The target is the rhodanese-like domain-containing protein from Deinococcus irradiatisoli.

Target sequence: MRPEAATPPNTGPLDWGVLPDPNLLIVDLRAETLRGAEPLSALLPNPSRAVSLAEIEEGQHGLTPADGPLILICERGVRSTLAARFLRADGLEATAFPGGVPALKKT

Starting minibinder sequence: QSEEAEEKMFDPSFMLYLIEMFRDDIAKDPEMREIAEAIRNGKANDRTKAKFLTFAFRRQSEAIEKELAKRLNQ

The two are predicted to dock like this:
Amino acid sequence: MRPEAATPPNTGPLDWGVLPDPNLLIVDLRAETLRGAEPLSALLPNPSRAVSLAEIEEGQHGLTPADGPLILICERGVRSTLAARFLRADGLEATAFPGGVPALKKT
Amino acid sequence: QSEEAEEKMFDPSFMLYLIEMFRDDIAKDPEMREIAEAIRNGKANDRTKAKFLTFAFRRQSEAIEKELAKRLNQ
């Protein structure tokens, strides 16, 4: 099944509206239950790492500038926005993905 | 663009409302008392504001998360 020619699909699987660069590390803030039920590997080709908001707030996250720019994802965007503020205070380049995992599925 | 949405989540009037909502919990926590005072006086930095919102989120996670998400998406 092909879409009509007037609006061709995006040129790549990560050309979803407002989606992150596919080479960036995704920090998954979701609880293990949700990570297991809907793994990011099924939604994005990006590498990912599970780190909680609590770990990020306490500086117990293991993330460094060598990890490159970070994209944070959670259920609704709230925890990732808070986490981005903590990581930026630690000197890292971090951006919250707006709308969380549901926004990934709206493309 | 996401910076504008983040600023709505950190709206000063909303944070002052949360400070009143959680006044009893804040009064029991010396660190939160200092944070609330910094917010009231306009002296809180981004980390301090995030720490306060994280505190509020942990107290009433479902209701607060819904409200913060609403503000992020406006």
């Amino acid at each position: 099944m092909r879409p009509e020619a007037a609006t061709p699909p995006n040129t790549g699987p990560l050309d979803w509206g407002v989606l992150p660069d596919p080479n960036l590390l995704i920090v998954d803030l979701r609880a293990e239950t949700l990570r297991g039920a809907e793994p990011l590997s099924a939604l994005l080709p990006n590498p990912s790492r599970a780190v909680s908001l609590a770990e990020i707030e306490e500086g117990q996250h293991g993330l460094t500038p060598a990890d490159g720019p970070l994209i944070l994802i959670c259920e609704r965007g709230v925890r990732s926005t808070l986490a981005a503020r903590f990581l930026r205070a630690d000197g890292l380049e971090a951006t919250a993905f707006p709308g969380g995992v549901p926004a990934l599925k709206k493309t | 663009q996401s910076e504008e949405a983040e600023e709505k989540m950190f709206d000063p009037s909303f944070m002052l409302y949360l400070i009143e909502m959680f006044r009893d919990d804040i009064a029991k926590d010396p660190e939160m008392r200092e944070i609330a005072e910094a917010i009231r006086n306009g002296k809180a930095n981004d980390r301090t504001k995030a720490k306060f919102l994280t505190f509020a989120f942990r107290r009433q996670s479902e209701a607060i998360e819904k409200e913060l998400a609403k503000r992020l998406n406006q």

All structures and binding effects described here come from computation, not from measurement.

What does Ala50→Gln do in the binder's fourth helix?

Result: Computed binding goes down relative to the parent, the best design so far. Ala50 rests against the target's Arg85 and Phe86, whereas the variant has no reliably predicted binding pose. A polar amide may be a poor match for this spot beside an aromatic ring.

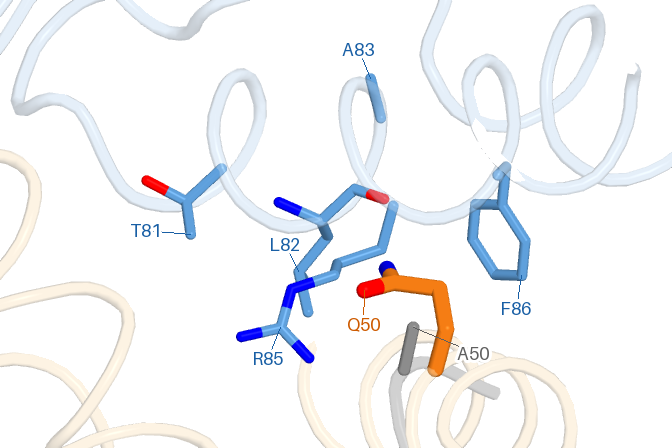
Ala50→Gln overlaid on the parent's pose near target Arg85 and Phe86, with the old side chain gray, the new one orange and target residues blue. Each close-up shows one of several predicted models, with close polar atoms joined by dashes; the description keeps to bonds found in a majority of the models.

How does Leu72→Ile fare in the fifth helix?

Result: It ranks worse. Leu72 touches the target's Gly77, and with isoleucine the model cannot place the binder with confidence. Isoleucine branches closer to the backbone and suits helices less well, but this small contact does little to explain the result.

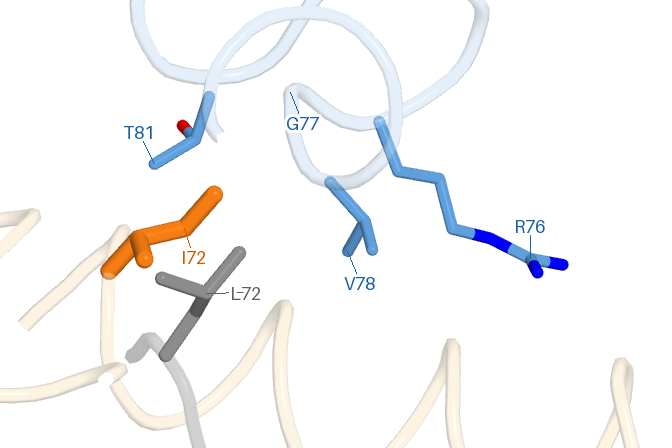
Leu72→Ile beside target Arg76, Gly77 and Val78.

What about Phe57→Pro in the fourth helix?

Result: The replacement is predicted to be deleterious. Phe57 lies against the target's Arg79, and the variant's pose is uncertain. Proline removes the broad ring and cannot donate a backbone hydrogen bond, so it may disturb both the contact and the helix.

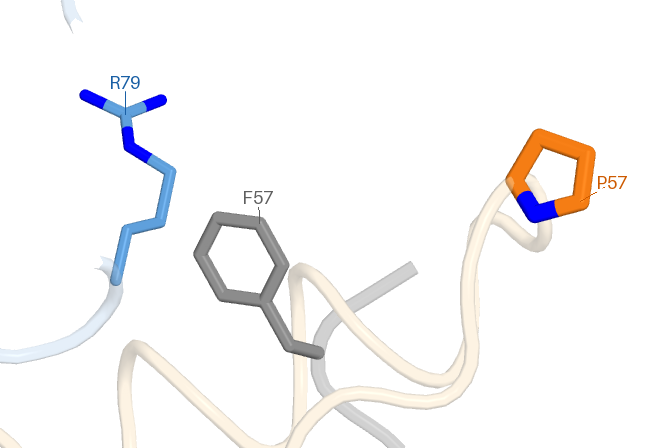
Phe57→Pro overlaid on the parent's pose at target Arg79.

What follows from Arg47→Ala, in the same helix?

Result: The variant underperforms in silico. Arg47 hydrogen-bonds to the backbone of target Glu57 and leans on target Phe86 and Ala89. Alanine has neither the reach nor the side-chain donors for that role, which may be why no convincing pose emerges.

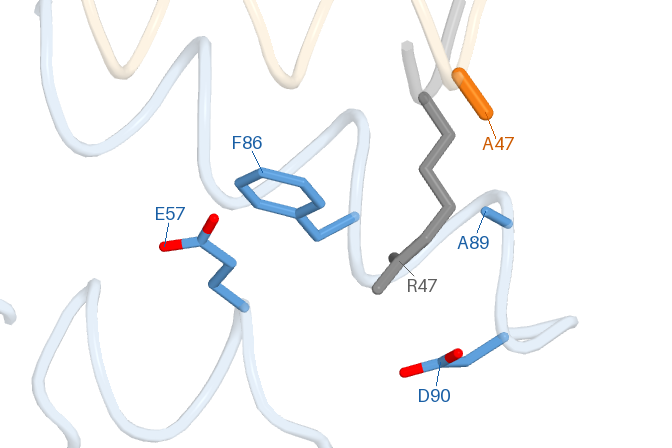
Arg47→Ala overlaid on the parent's pose near target Glu57, Phe86 and Ala89.

How does Phe57→Asp behave alongside Glu6→Asn and Met9→His in the first helix?

Result: The combination is predicted to be harmful. In the parent, Glu6 forms salt bridges with target Arg85 and Arg88, Met9 covers target Thr81 and Leu82, and Phe57 meets target Arg79. The variant gives up an acid and two hydrophobic side chains and has no dependable pose, but the blame cannot be divided.

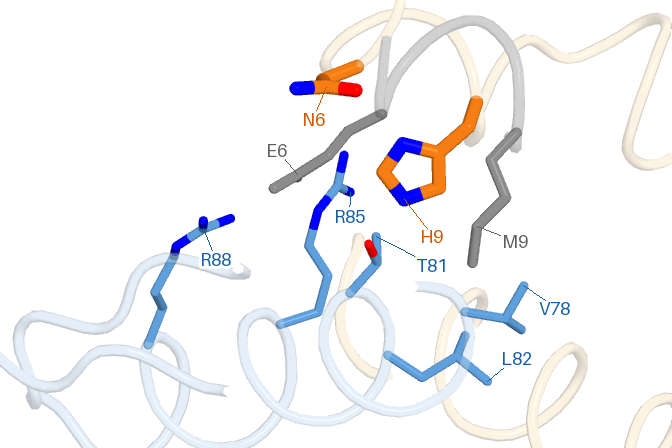
Met9→His and Glu6→Asn overlaid on the parent's pose near target Thr81, Leu82, Arg85 and Arg88.

What comes of Leu53→Val in the fourth helix, with Glu65→Asp and Ala69→Ile in the fifth?

Result: Together they are predicted to be neutral. Val53 still reaches target Leu82, and Ile69 keeps the contact with target Arg76. Asp65 loses target Val78 but gains a salt bridge to that same arginine. Gains and losses may cancel, and the parent stays.

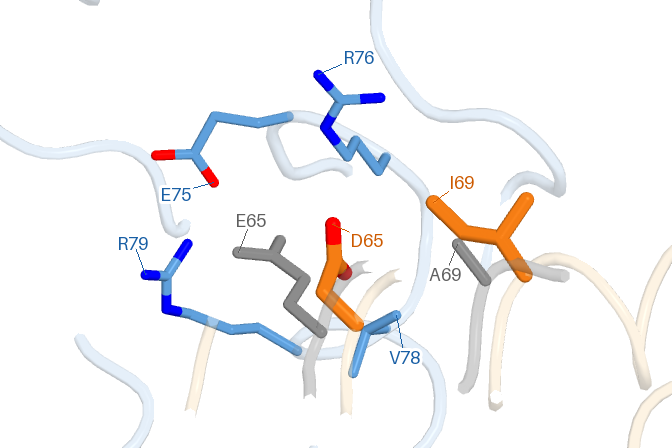
Glu65→Asp and Ala69→Ile near target Arg76 and Val78.

What happens with Arg47→Glu?

Result: Computed binding drops, and the pose is unresolved. Like alanine, glutamate cannot supply arginine's hydrogen bond to the backbone of target Glu57. It also brings negative charge toward that acidic residue, a possible added cost.

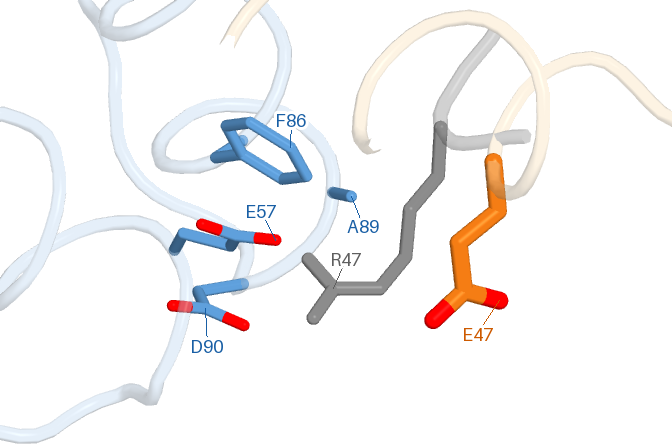
Arg47→Glu near target Glu57, Phe86 and Asp90.

How do Glu6→Asp, Leu53→Phe and Leu72→Met perform together?

Result: They rank worse, with no trustworthy pose. A shorter acid might struggle to reach target Arg85 and Arg88, a ring might crowd target Leu82, and methionine might sit differently at target Gly77. None of these possibilities is tested alone.

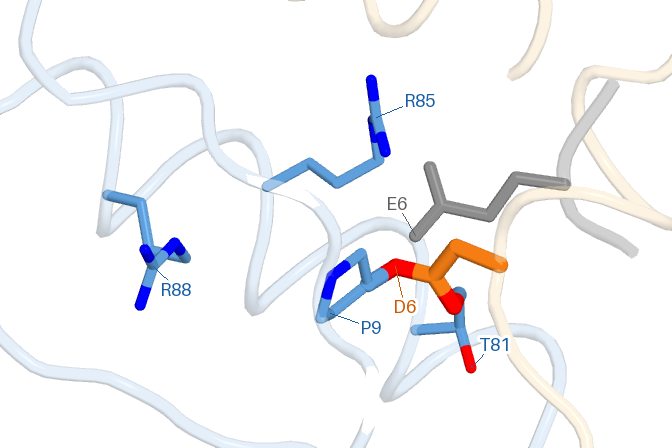
Glu6→Asp near target Thr81, Arg85 and Arg88.

And Ala50→Leu?

Result: It is predicted to be harmful. Alanine's fit against target Arg85 and Phe86 gives way to an uncertain pose, as it does with glutamine. Hydrophobicity alone is apparently not enough here, and leucine's branched shape may fit poorly.

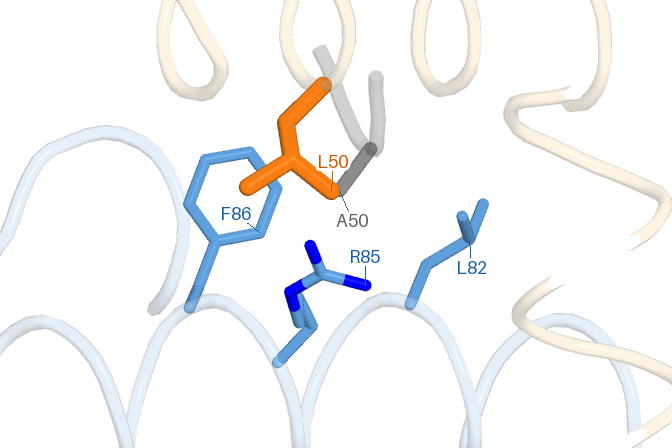
Ala50→Leu near target Leu82, Arg85 and Phe86.

What is the effect of Lys66→Asp in the fifth helix?

Result: Computed binding goes up, and this variant becomes the parent. Lys66 has no lasting contact with the target, while Asp66 forms a salt bridge with target Arg76. Turning a like charge into an opposite one plausibly explains the gain. Elsewhere, Arg47 pairs with target Asp90, while Ala69 and Leu72 lose their contacts with target Arg76 and Gly77.

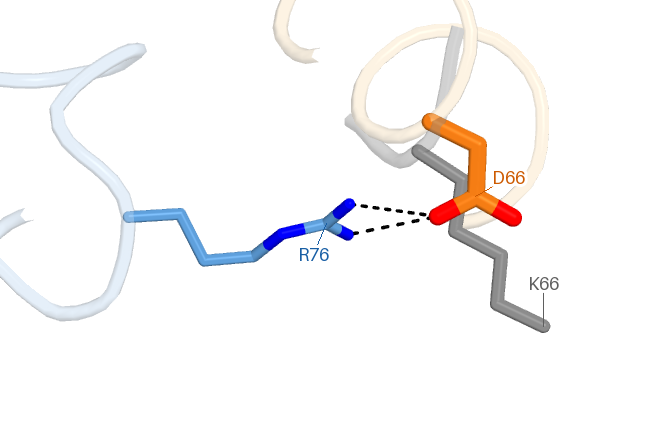
Lys66→Asp beside target Arg76.

Where do Ala50→Met, Thr54→Ala and Ala69→Leu take the design?

Result: The trio outperforms the parent in silico and is carried forward. Met50 keeps the contacts with target Arg85 and Phe86. Ala54 settles against target Glu57 and Phe86, which threonine only grazes, and Leu69 turns a marginal approach to target Arg76 and Val78 into real packing. Met9 and Phe57 also reach target Val78, although Arg47 loses target Ala89 and Asp90.

Flexible, unbranched methionine may fit where leucine does not, or the smaller residue at 54 may make room for it. No single replacement can claim the credit.

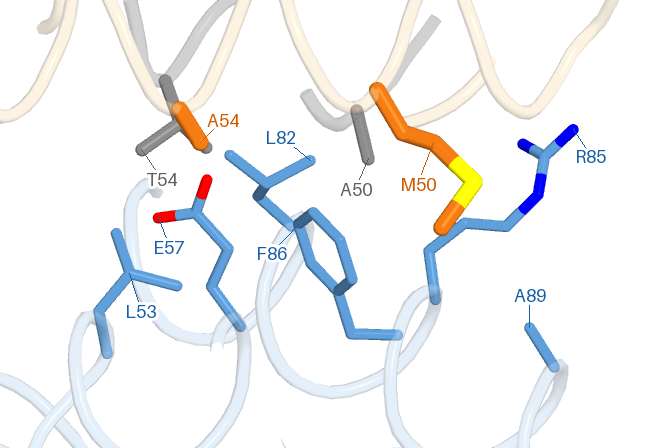
Ala50→Met and Thr54→Ala near target Glu57, Arg85 and Phe86.

Does Arg58→Asn, in the fourth helix, make a difference?

Result: It is predicted to be harmless, with no clear gain, so the parent stays. A salt bridge to target Glu57 becomes a hydrogen bond, and the binder's Ser61 gains a hydrogen bond to target Arg79. A neutral polar partner seems adequate here.

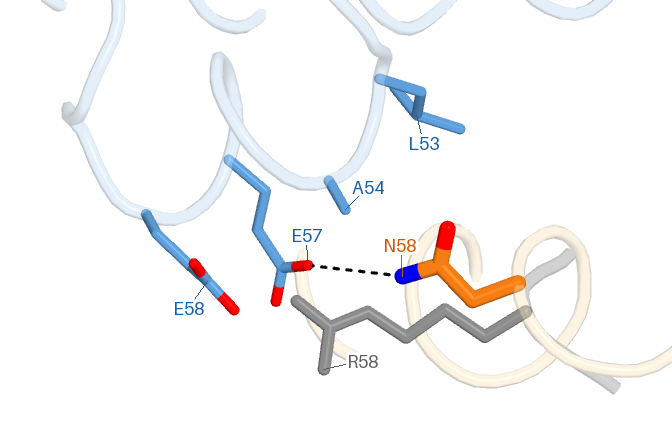
Arg58→Asn near target Glu57 and Glu58.

What does Leu68→Phe bring to the fifth helix?

Result: This replacement is predicted to be beneficial and joins the parent. Both side chains sit against target Val78, so the gain involves no new partner. The larger ring may cover the valine more fully, though the contacts alone do not establish that.

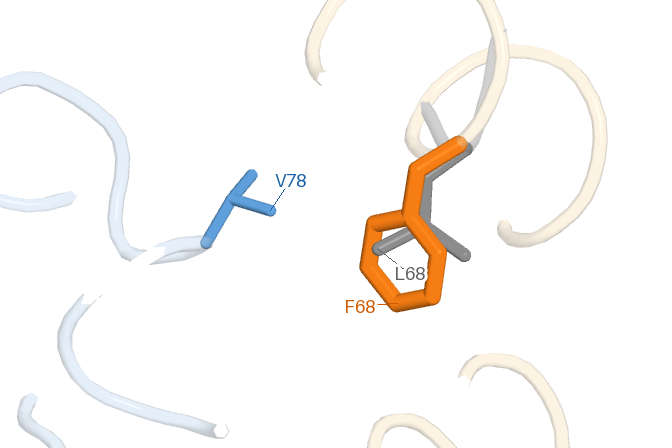
Leu68→Phe at target Val78, with the old binder overlaid on the new pose.

What happens when Asp46→Gln, Leu53→Ile and Leu69→Asn are combined?

Result: Computed binding falls steeply. In the fourth helix, Gln46 still touches target Arg85 but loses the salt bridge, while Ile53 stays against target Leu82. Asn69 only brushes target Arg76 and Val78, where leucine makes firm contact. The lost charge pair and lost hydrophobic cover are both plausible causes.

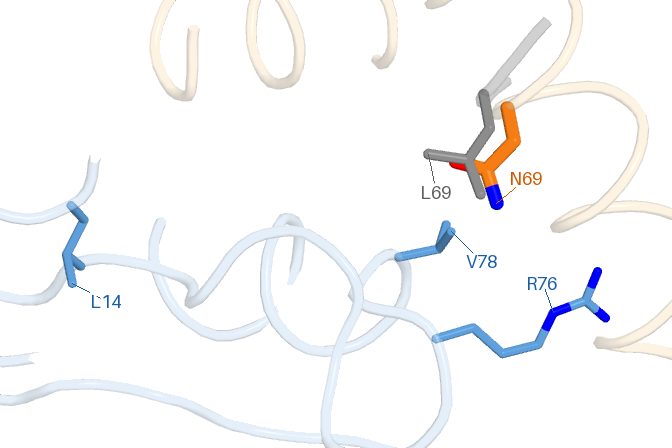
Leu69→Asn near target Arg76 and Val78.

How does Glu65→Gln compare with the parent?

Result: It ranks worse. By now Glu65 touches target Val78 and forms a salt bridge with target Arg79. Gln65 loses both and rests on target Arg76, while Phe68 loses target Val78 and Met9 loses target Leu82. Since the two side chains are nearly the same size, the missing charge is the likely cause.

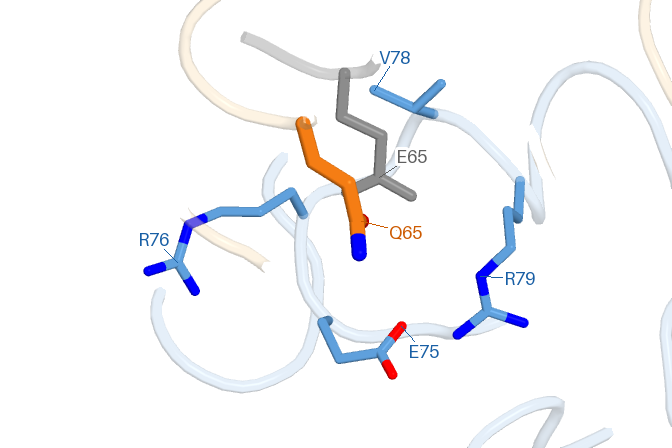
Glu65→Gln among target Arg76, Val78 and Arg79.

What about Glu65→Asp together with Gln1→Asn and Lys8→Arg?

Result: Computed binding is about unchanged, and the parent is kept. Position 1, at the binder's tip, scarcely meets the target either way, and position 8 in the first helix makes no stable contact. Asp65 preserves the Val78 contact and Arg79 salt bridge on the target and also touches its Arg76. This supports the idea that charge matters more than length at 65.

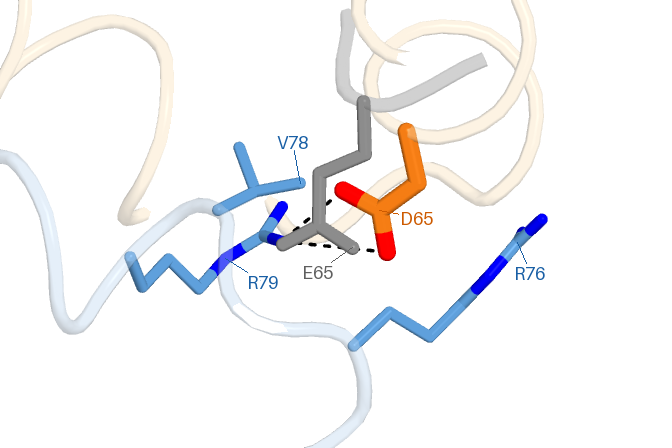
Glu65→Asp among target Arg76, Val78 and Arg79.

The best design overall carries Ala50→Met, Thr54→Ala, Lys66→Asp, Leu68→Phe and Ala69→Leu. It ranks far better than the start, and its interface is predicted with confidence.

Final sequence: QSEEAEEKMFDPSFMLYLIEMFRDDIAKDPEMREIAEAIRNGKANDRTKMKFLAFAFRRQSEAIEDEFLKRLNQ

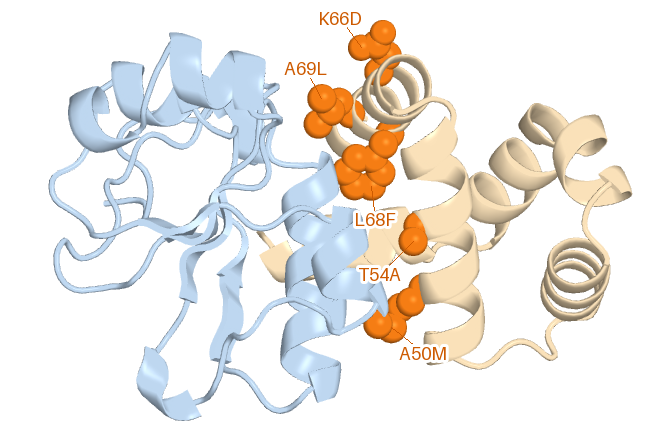
The final complex, with the target pale blue, the binder pale orange and side chains that differ from the start as orange spheres.

For this target, the predictions favor hydrophobic packing bordered by acids that meet its arginines. On the binder, Glu6 pairs with target Arg85 and Arg88, Asp46 with target Arg85, Glu65 with target Arg79, and Asp66 with target Arg76. The evidence for an acid is clearest at 66 and at 65, where aspartate also appears to serve.

The target's Val78 and Leu82 are covered by the binder's Met9, Leu53, Phe57, Phe68 and Leu69, with phenylalanine preferred over leucine at 68. Target Phe86 is met by Arg47 and by Met50 and Ala54, a pair tested only together with Leu69. Position 58 can offer target Glu57 either arginine or asparagine.

The predictions argue against alanine or glutamate at 47, proline at 57, glutamine at 65, isoleucine at 72, and glutamine or leucine at 50, at least while 54 is threonine. Combinations that remove an interface acid and make hydrophobic contact residues polar are also disfavored.